Substitutions in a nanobody modelled against a NIPSNAP protein

The target was a NIPSNAP protein from Pseudomonadota, possibly a single domain of it. Its site combined a helical surface with neighbouring strands and a loop, mixing nonpolar side chains with arginines. Every structure and outcome described here was computed, and none was measured.

Target sequence: MVVEERIYTLHHGKVPEYLALYEQDGRDIQLRILGCNVGYYSVDIGPQNTVVHLWAYDSLAERERRRAALTQNPEWQAYILKIRPLILVQETRILRPAGFFADWVSTQLEQADVI

Starting nanobody, numbered sequentially rather than by an antibody scheme: EVQLVESGGGLVQAGDSLRLSCTASGRTYRDDTMAWFRQAPGKEREFVSVIKGGGVSTDYADSVRGRFSISADSAKNTVYLQMNSLKPEDTAVYYCAVRLVDLDVPASGEKFYDHWGQGTQVTVSS

Predicted structure:
């Protein structure tokens, strides 16, 4: 079980436009393909023009499978064309839930798989 | 401003080898994706090869797999394309390209690259 943290630094003043495009064109696609979103934030105090989002997976292998499917999705590719000009820097970290938090993350993964 | 300059093109015979270079100037990130594309006369530009993270990950088009090799020299901000066992079908203008922000998009999608070189001609005679 892992959590992927993705950090986007956007060009000055572009966070509202980014979030609007994400909600309109990107979010439903990403949720369907990646499955388990465990956080999506903009930075209020601290480094400005920054978005942080977190995704849970059962394993790194599962992350690879889901991200490969996202890469091949034509609607996702069309969305990326809209938001690429807004992004200055992208960073990624693979995190392990702390032992006292692992049950919560596991519950989110189980709920995301509900049919 | 990122600028890319290709070099090393030329006229060679079938079966020969050639090494292309792509030198970047301006801002570069460790996560940059560098790729080679080529365009034969009367054809659309096609993907040749990609390198990520200075050599951590590489991939190739099926038509060149096993014959071409991509590598990087981070100290020189240069990416190389070693082309072995050249065929007349490899005749094209070769372009390098860079993607400064790595998003979940295909390496072969030329519209997802931010900067392009001017190209270097490779001609393979029979």
């Amino acid at each position: 079980m892992v959590v992927e943290e993705r950090i986007y630094t956007l060009h000055h003043g572009k966070v509202p436009e980014y979030l609007a495009l994400y909600e309109q064109d990107g979010r439903d696609i990403q949720l369907r393909i990646l499955g388990c979103n465990v956080g999506y934030y903009s930075v209020d105090i601290g480094p400005q023009n920054t978005v942080v989002h977190l995704w849970a997976y059962d394993s790194l292998a599962e992350r690879e499978r889901r991200r490969a499917a996202l890469t091949q999705n034509p609607e996702w590719q069309a969305y990326i064309l809209k938001i690429r000009p807004l992004i200055l820097v992208q960073e990624t970290r693979i995190l392990r839930p702390a032992g006292f938090f692992a049950d919560w993350v596991s519950t989110q993964l189980e709920q995301a798989d509900v049919i | 401003e990122v600028q890319l300059v290709e070099s090393g093109g030329g006229l060679v015979q079938a079966g020969d080898s050639l090494r292309l270079s792509c030198t970047a100037s301006g801002r570069t990130y460790r996560d940059d994706t560098m790729a080679w594309f080529r365009q034969a006369p009367g054809k659309e530009r096609e993907f040749v090869s990609v390198i990520k993270g200075g050599g951590v990950s590489t991939d190739y088009a099926d038509s060149v797999r096993g014959r071409f090799s991509i590598s990087a020299d981070s100290a020189k901000n240069t990416v190389y394309l070693q082309m072995n066992s050249l065929k007349p079908e490899d005749t094209a203008v070769y372009y390098c390209a860079v993607r400064l922000v790595d998003l979940d998009v295909p390496a072969s999608g030329e519209k997802f690259y931010d900067h392009w070189g001017q190209g270097t001609q490779v001609t393979v005679s029979s």

The starting binder, which was the first lead, engaged the target through CDR3. Its Leu103 lay against target Tyr8, Ile80, Arg84 and Ile87, with Val101, Val105, Pro106, Lys111 and Phe112 adding further packing. Binder Asp104 formed salt bridges with target Arg6 and Arg67, and binder Asp114 with target Arg84.

1. The first mutant combined Tyr29→Asn in CDR1 with Tyr113→Arg in CDR3, and it ranked far worse than the start. It could not be placed reliably on the target. Tyr29 had made no stable contact and Tyr113 only grazed target Arg84, so lost contacts explained little, although an arginine there might have been repelled.

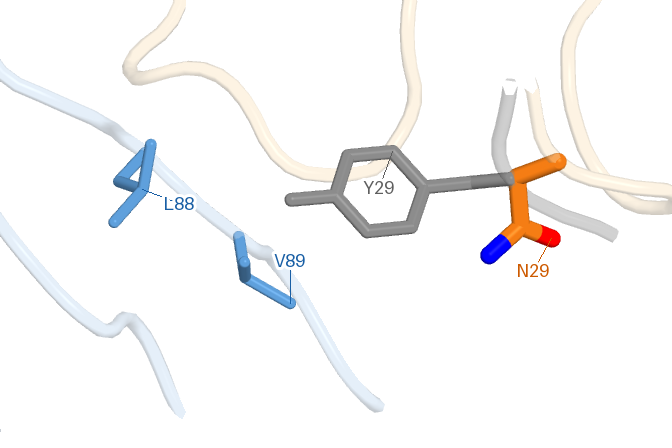
Tyr29→Asn overlaid on the earlier pose near target Leu88 and Val89, with the old side chain gray, the new one orange and target residues blue. Each close-up shows one of several predicted models, with close polar atoms joined by dashes; the text goes by what most predictions agree on, which may be fewer bonds.

2. With Tyr29→Phe and Pro106→Thr, predicted affinity fell sharply. No dependable pose emerged. Pro106 had rested on target Thr71 and Gln77, and because proline restricts the backbone, it may also have held CDR3 in shape.

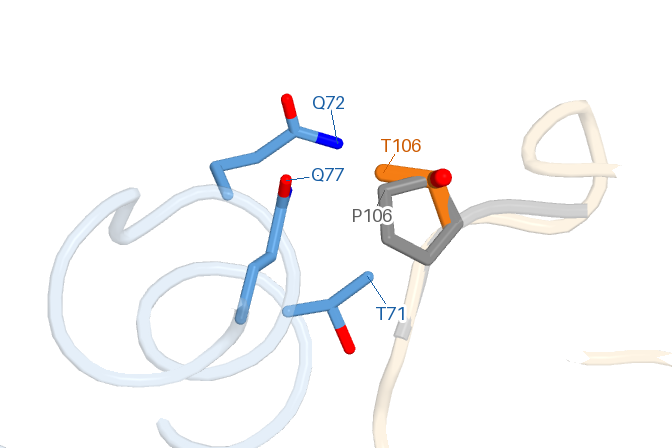
Pro106→Thr with target Thr71, Gln72 and Gln77.

3. Tyr29→Glu with Pro106→Gly ranked much lower. Its placement was again uncertain. Glycine offered no side chain to target Thr71 and Gln77 and would be expected to loosen the loop, though the new charge in CDR1 could not be excluded as a cause.

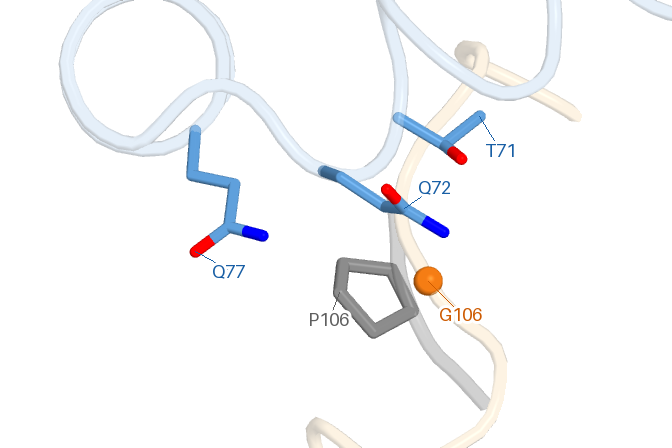
Pro106→Gly with target Thr71, Gln72 and Gln77.

4. A mutant carrying Tyr29→Ile, Asp104→Gly, Lys111→Ile and Tyr113→Asp underperformed badly in silico. It lacked a credible pose. Glycine removed the carboxylate that had paired with target Arg6 and Arg67, a plausible cost, but the lysine lying on target Leu81 and both tyrosines had changed too.

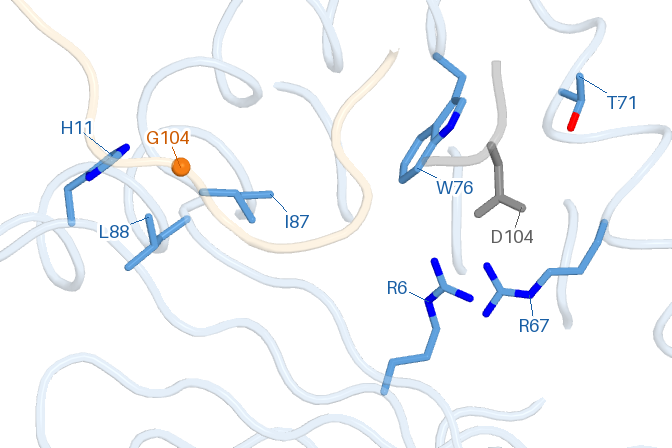
Asp104→Gly overlaid on the earlier pose, with target residues including Arg6, Arg67 and Trp76.

5. Tyr29→Phe, paired with Val56→Arg in CDR2, left predicted affinity essentially unchanged, and neither was retained. Neither position held a lasting contact before or after. The apparent tolerance of Phe29 suggested that the proline substitution had been the damaging one in mutant 2.

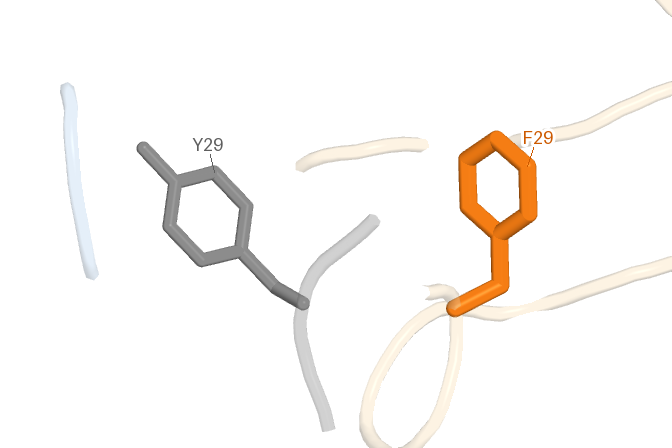
Tyr29→Phe, with the old binder overlaid on the new pose and no target residue near enough to draw.

6. Predicted affinity was far lower after Asp104→Leu, Val105→Ile, Lys111→Ile and Phe112→Gln. The complex could not be modelled with confidence. Leucine could not form the salt bridges of Asp104, and glutamine lacked the ring that had covered target Gln77, Ile80, Leu81 and Arg84. Either loss might have mattered.

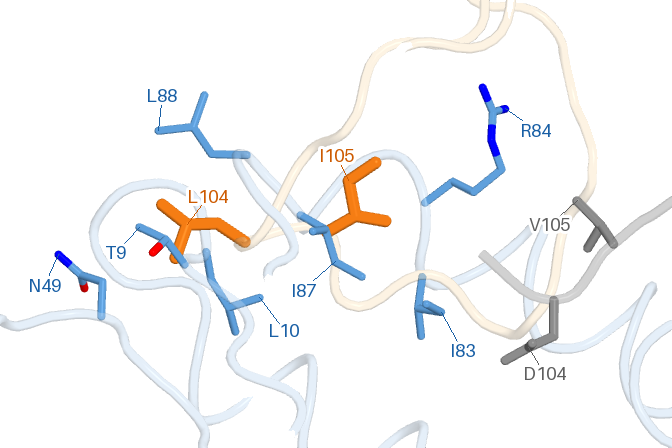
Asp104→Leu and Val105→Ile overlaid on the earlier pose, with target residues including Ile83, Arg84 and Ile87.

7. Together, Asp104→Tyr, Pro106→His, Phe112→Thr and Asp114→Gln ranked far below the start. No trustworthy pose was found. Both acids facing the target's arginines had gone, along with the packing of the proline and phenylalanine, so no single cause could be assigned.

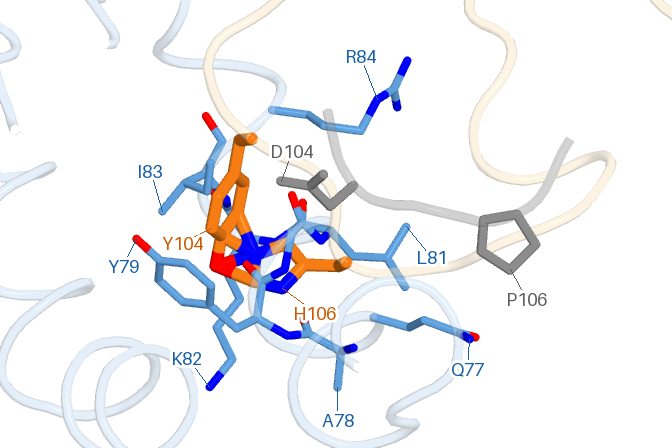
Asp104→Tyr and Pro106→His overlaid on the earlier pose, with target residues including Gln77, Ile80 and Arg84.

8. Arg99→Asn with Val101→Phe, both in CDR3, ranked better and became the current lead. Arg99 had made no consistent contact, whereas Asn99 hydrogen-bonded to target Arg84 and placed no like charge beside it. Val101 had reached only target Ile87, but the larger Phe101 also covered Leu88 and Val89. Binder Asp102 gained a backbone hydrogen bond to target Gln90. Either substitution, or both, could have produced the gain.

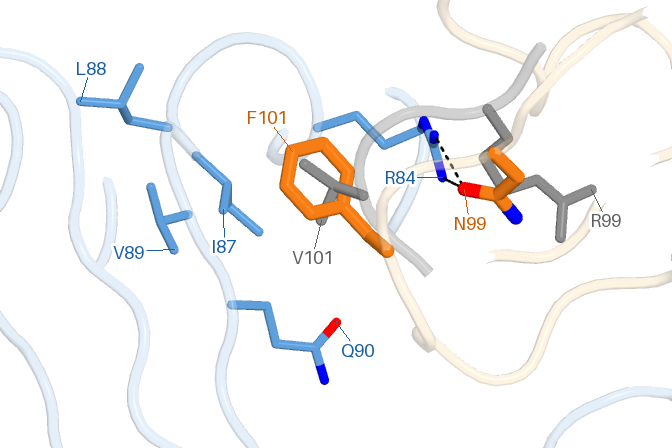
Val101→Phe and Arg99→Asn with target Arg84, Ile87, Leu88, Val89 and Gln90.

9. Predicted affinity dropped steeply with Arg27→Ser in CDR1 and Leu103→Gln. Gln103 kept the contact with target Ile80 and a backbone hydrogen bond to Trp76, and gained a hydrogen bond to Arg84, but it lost Tyr8 and Ile87. A polar amide probably suited this largely nonpolar pocket poorly. Ser27 also gave up a marginal contact with target Val89.

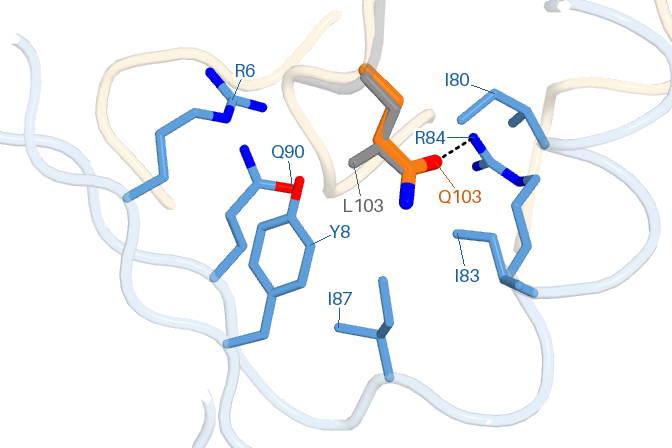
Leu103→Gln with target residues including Tyr8, Ile80, Arg84 and Ile87.

10. The mutant with Asp32→Ala in CDR1, Gly53→Asp in CDR2, and Ala107→Leu and Gly109→Leu in CDR3 outperformed the current lead in silico and replaced it. None of these positions had touched the target consistently, and afterwards only Leu109 brushed target Gln77. The contacts did not account for the gain, which may have come from altered loop conformations.

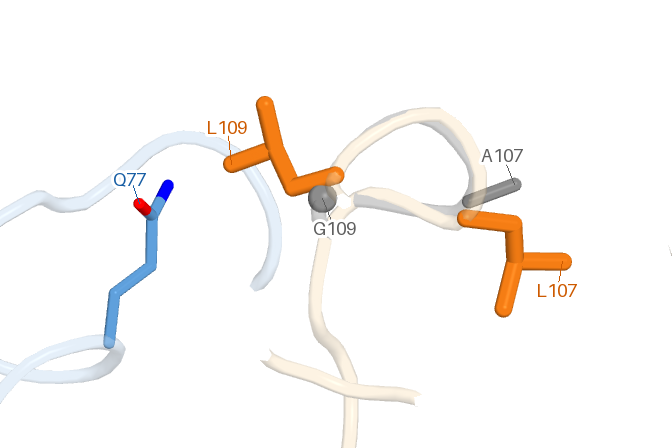
Gly109→Leu and Ala107→Leu with target Gln77.

11. Phe101→Glu with Lys111→Val ranked far lower than the current lead. Glu101 formed a salt bridge with target Arg84 and lay against Gln90, but it abandoned Ile87, Leu88 and Val89, and binder Asn99 lost its bond to Arg84. Val111 still met target Leu81. The ion pair apparently did not repay the lost nonpolar packing.

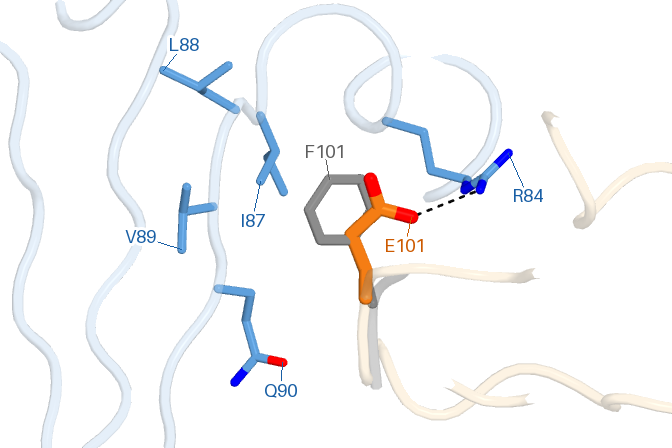
Phe101→Glu with target Arg84, Ile87, Leu88, Val89 and Gln90.

12. For Asp102→Leu with Leu103→Phe, predicted affinity was much lower. Leu102 preserved the backbone hydrogen bonds to target Arg6 and Gln90. Phe103 added target Ile83 and Arg84 to leucine's packing partners but lost the backbone bond to Trp76. The ring may have displaced the loop, or the acid near target Arg6 may have been missed.

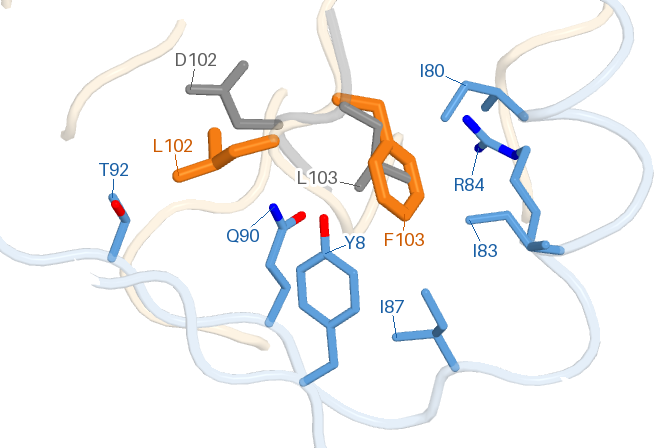
Leu103→Phe and Asp102→Leu with target residues including Tyr8, Ile80, Ile83 and Gln90.

13. Asp102→Gln and Leu103→Tyr together ranked much worse. Position 102 again kept its backbone bonds. Tyr103 retained the bond to target Trp76 and lay on Ile80 and Arg84, but no longer on Tyr8 or Ile87, while binder Asn99 released Arg84. The pocket seemed to fit leucine better than an aromatic ring, although both aromatic mutants also lacked Asp102.

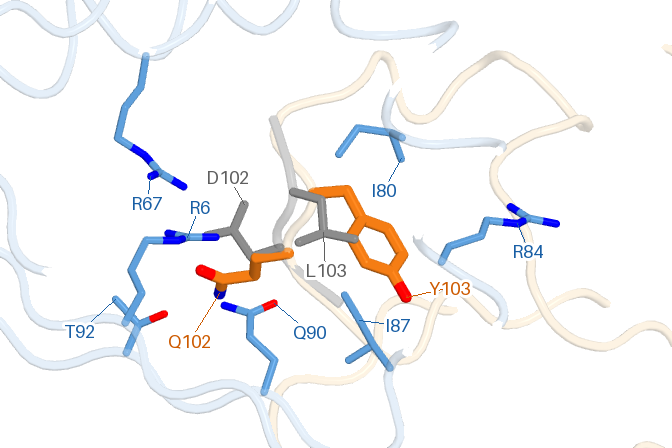
Leu103→Tyr and Asp102→Gln with target residues including Arg6, Ile80, Arg84 and Ile87.

14. Asp104→Ile with Val105→Leu underperformed the current lead in silico. Ile104 kept the packing on target Arg67 and Leu70 and the backbone bond to Trp76, and added Thr71, but the salt bridge to Arg67 disappeared. Leu105 reached target Gln77 as well as Ile80, while binder Phe112 lost Ile80. The missing charge and crowding around that isoleucine were both plausible costs.

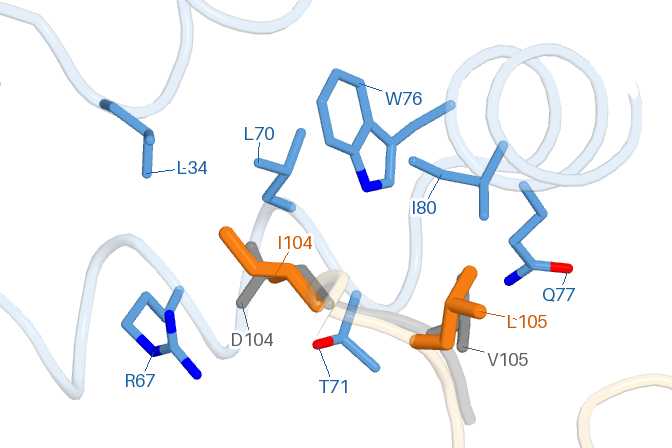
Asp104→Ile and Val105→Leu with target residues including Arg67, Leu70, Gln77 and Ile80.

15. After Leu103→Ile and Pro106→Trp, predicted affinity fell heavily. No convincing pose remained. Isoleucine branches closer to the backbone than leucine and may have fitted poorly among target Tyr8, Ile80 and Ile87, while tryptophan put a bulky ring in place of the compact proline at target Thr71 and Gln77.

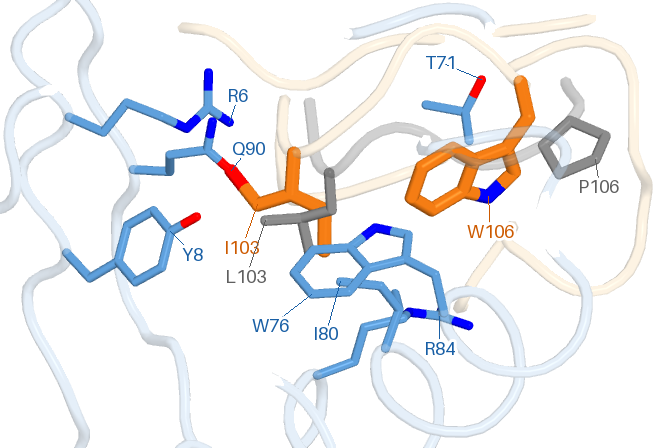
Leu103→Ile and Pro106→Trp with target residues including Tyr8, Thr71, Trp76 and Ile80.

16. The pairing of Arg27→His and Val105→Met ranked far worse. His27 lost a faint contact with target Leu88, and Met105 extended from target Ile80 to Arg84. These modest changes did not explain so large a fall, though the longer side chain may have crowded its neighbours.

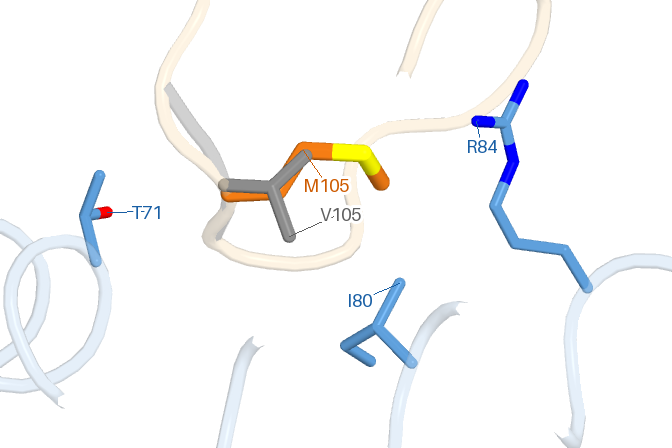
Val105→Met with target Thr71, Ile80 and Arg84.

17. Asn99→Tyr, Phe101→Trp, Val105→Ile and Asp114→Asn gave a much lower predicted affinity. Tyr99 lost the hydrogen bond to target Arg84, and Asn114 reduced the salt bridge with it to a glancing contact. Trp101 kept target Leu88 and Val89 but exchanged Ile87 for Gln90, and Ile105 stayed on target Ile80. Depriving Arg84 of both partners was a likely contributor.

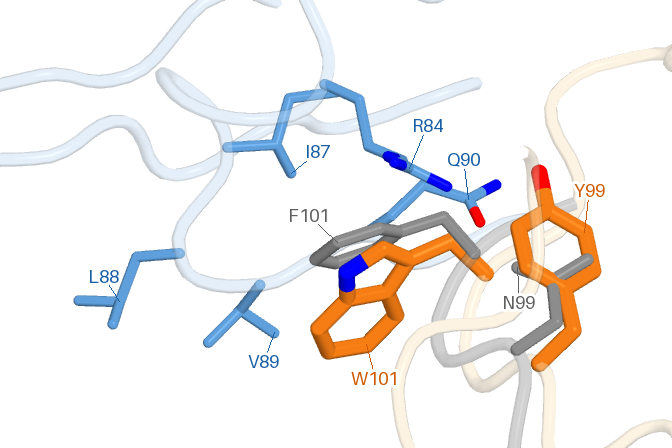
Phe101→Trp and Asn99→Tyr with target Arg84, Ile87, Leu88, Val89 and Gln90.

18. Asp102→Tyr, Val105→Asn, Leu109→Thr and Phe112→Ile ranked far beneath the current lead. The binder's position could not be established with confidence. Valine and phenylalanine had both packed on target Ile80, and their polar and smaller replacements may have covered it poorly, although no substitution was isolated.

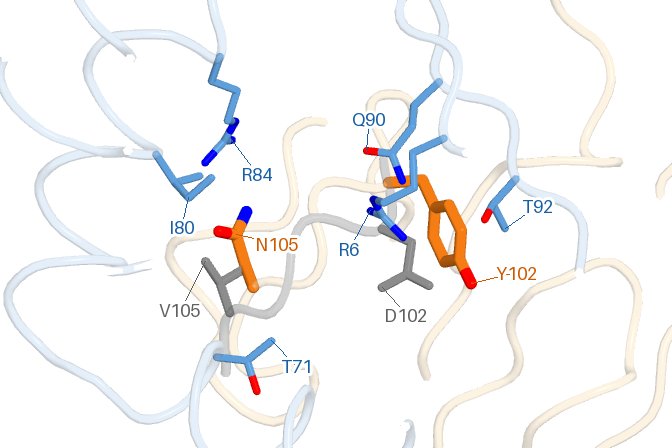
Asp102→Tyr and Val105→Asn with target residues including Arg6, Ile80, Arg84 and Gln90.

The best design overall was mutant 10, which carried Arg99→Asn and Val101→Phe together with Asp32→Ala, Gly53→Asp, Ala107→Leu and Gly109→Leu. It ranked far better than the start, and its interface was predicted with moderate confidence.

Final sequence: EVQLVESGGGLVQAGDSLRLSCTASGRTYRDATMAWFRQAPGKEREFVSVIKDGGVSTDYADSVRGRFSISADSAKNTVYLQMNSLKPEDTAVYYCAVNLFDLDVPLSLEKFYDHWGQGTQVTVSS

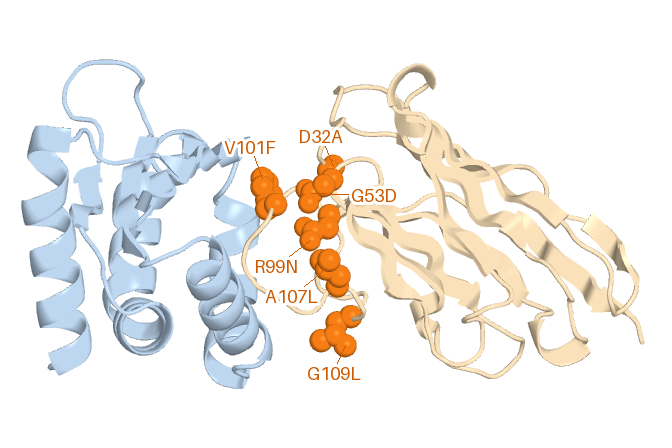
The final complex, with the target pale blue, the binder pale orange and side chains differing from the start as orange spheres.

The predictions favored a CDR3 that covered the target's nonpolar surface with closely fitting side chains: Phe101 on target Ile87, Leu88 and Val89, Leu103 among Tyr8, Ile80 and Ile87, a small Val105 on Ile80, Pro106 on Thr71 and Gln77, and Phe112 across Gln77, Ile80 and Leu81, the last also met by binder Lys111. They favored acidic or amide partners for the target's arginines, with binder Asp104 at Arg67 and binder Asn99 and Asp114 at Arg84, while the backbone of binder residues 102 to 104 bonded to target Arg6, Gln90 and Trp76. Since substitutions were always combined, these preferences remained inferences. On that basis, the changes to avoid were charged or polar residues at binder positions 101 and 103, extra bulk at 103 or 105, replacement of Pro106 or Phe112, and removal of the loop's aspartates.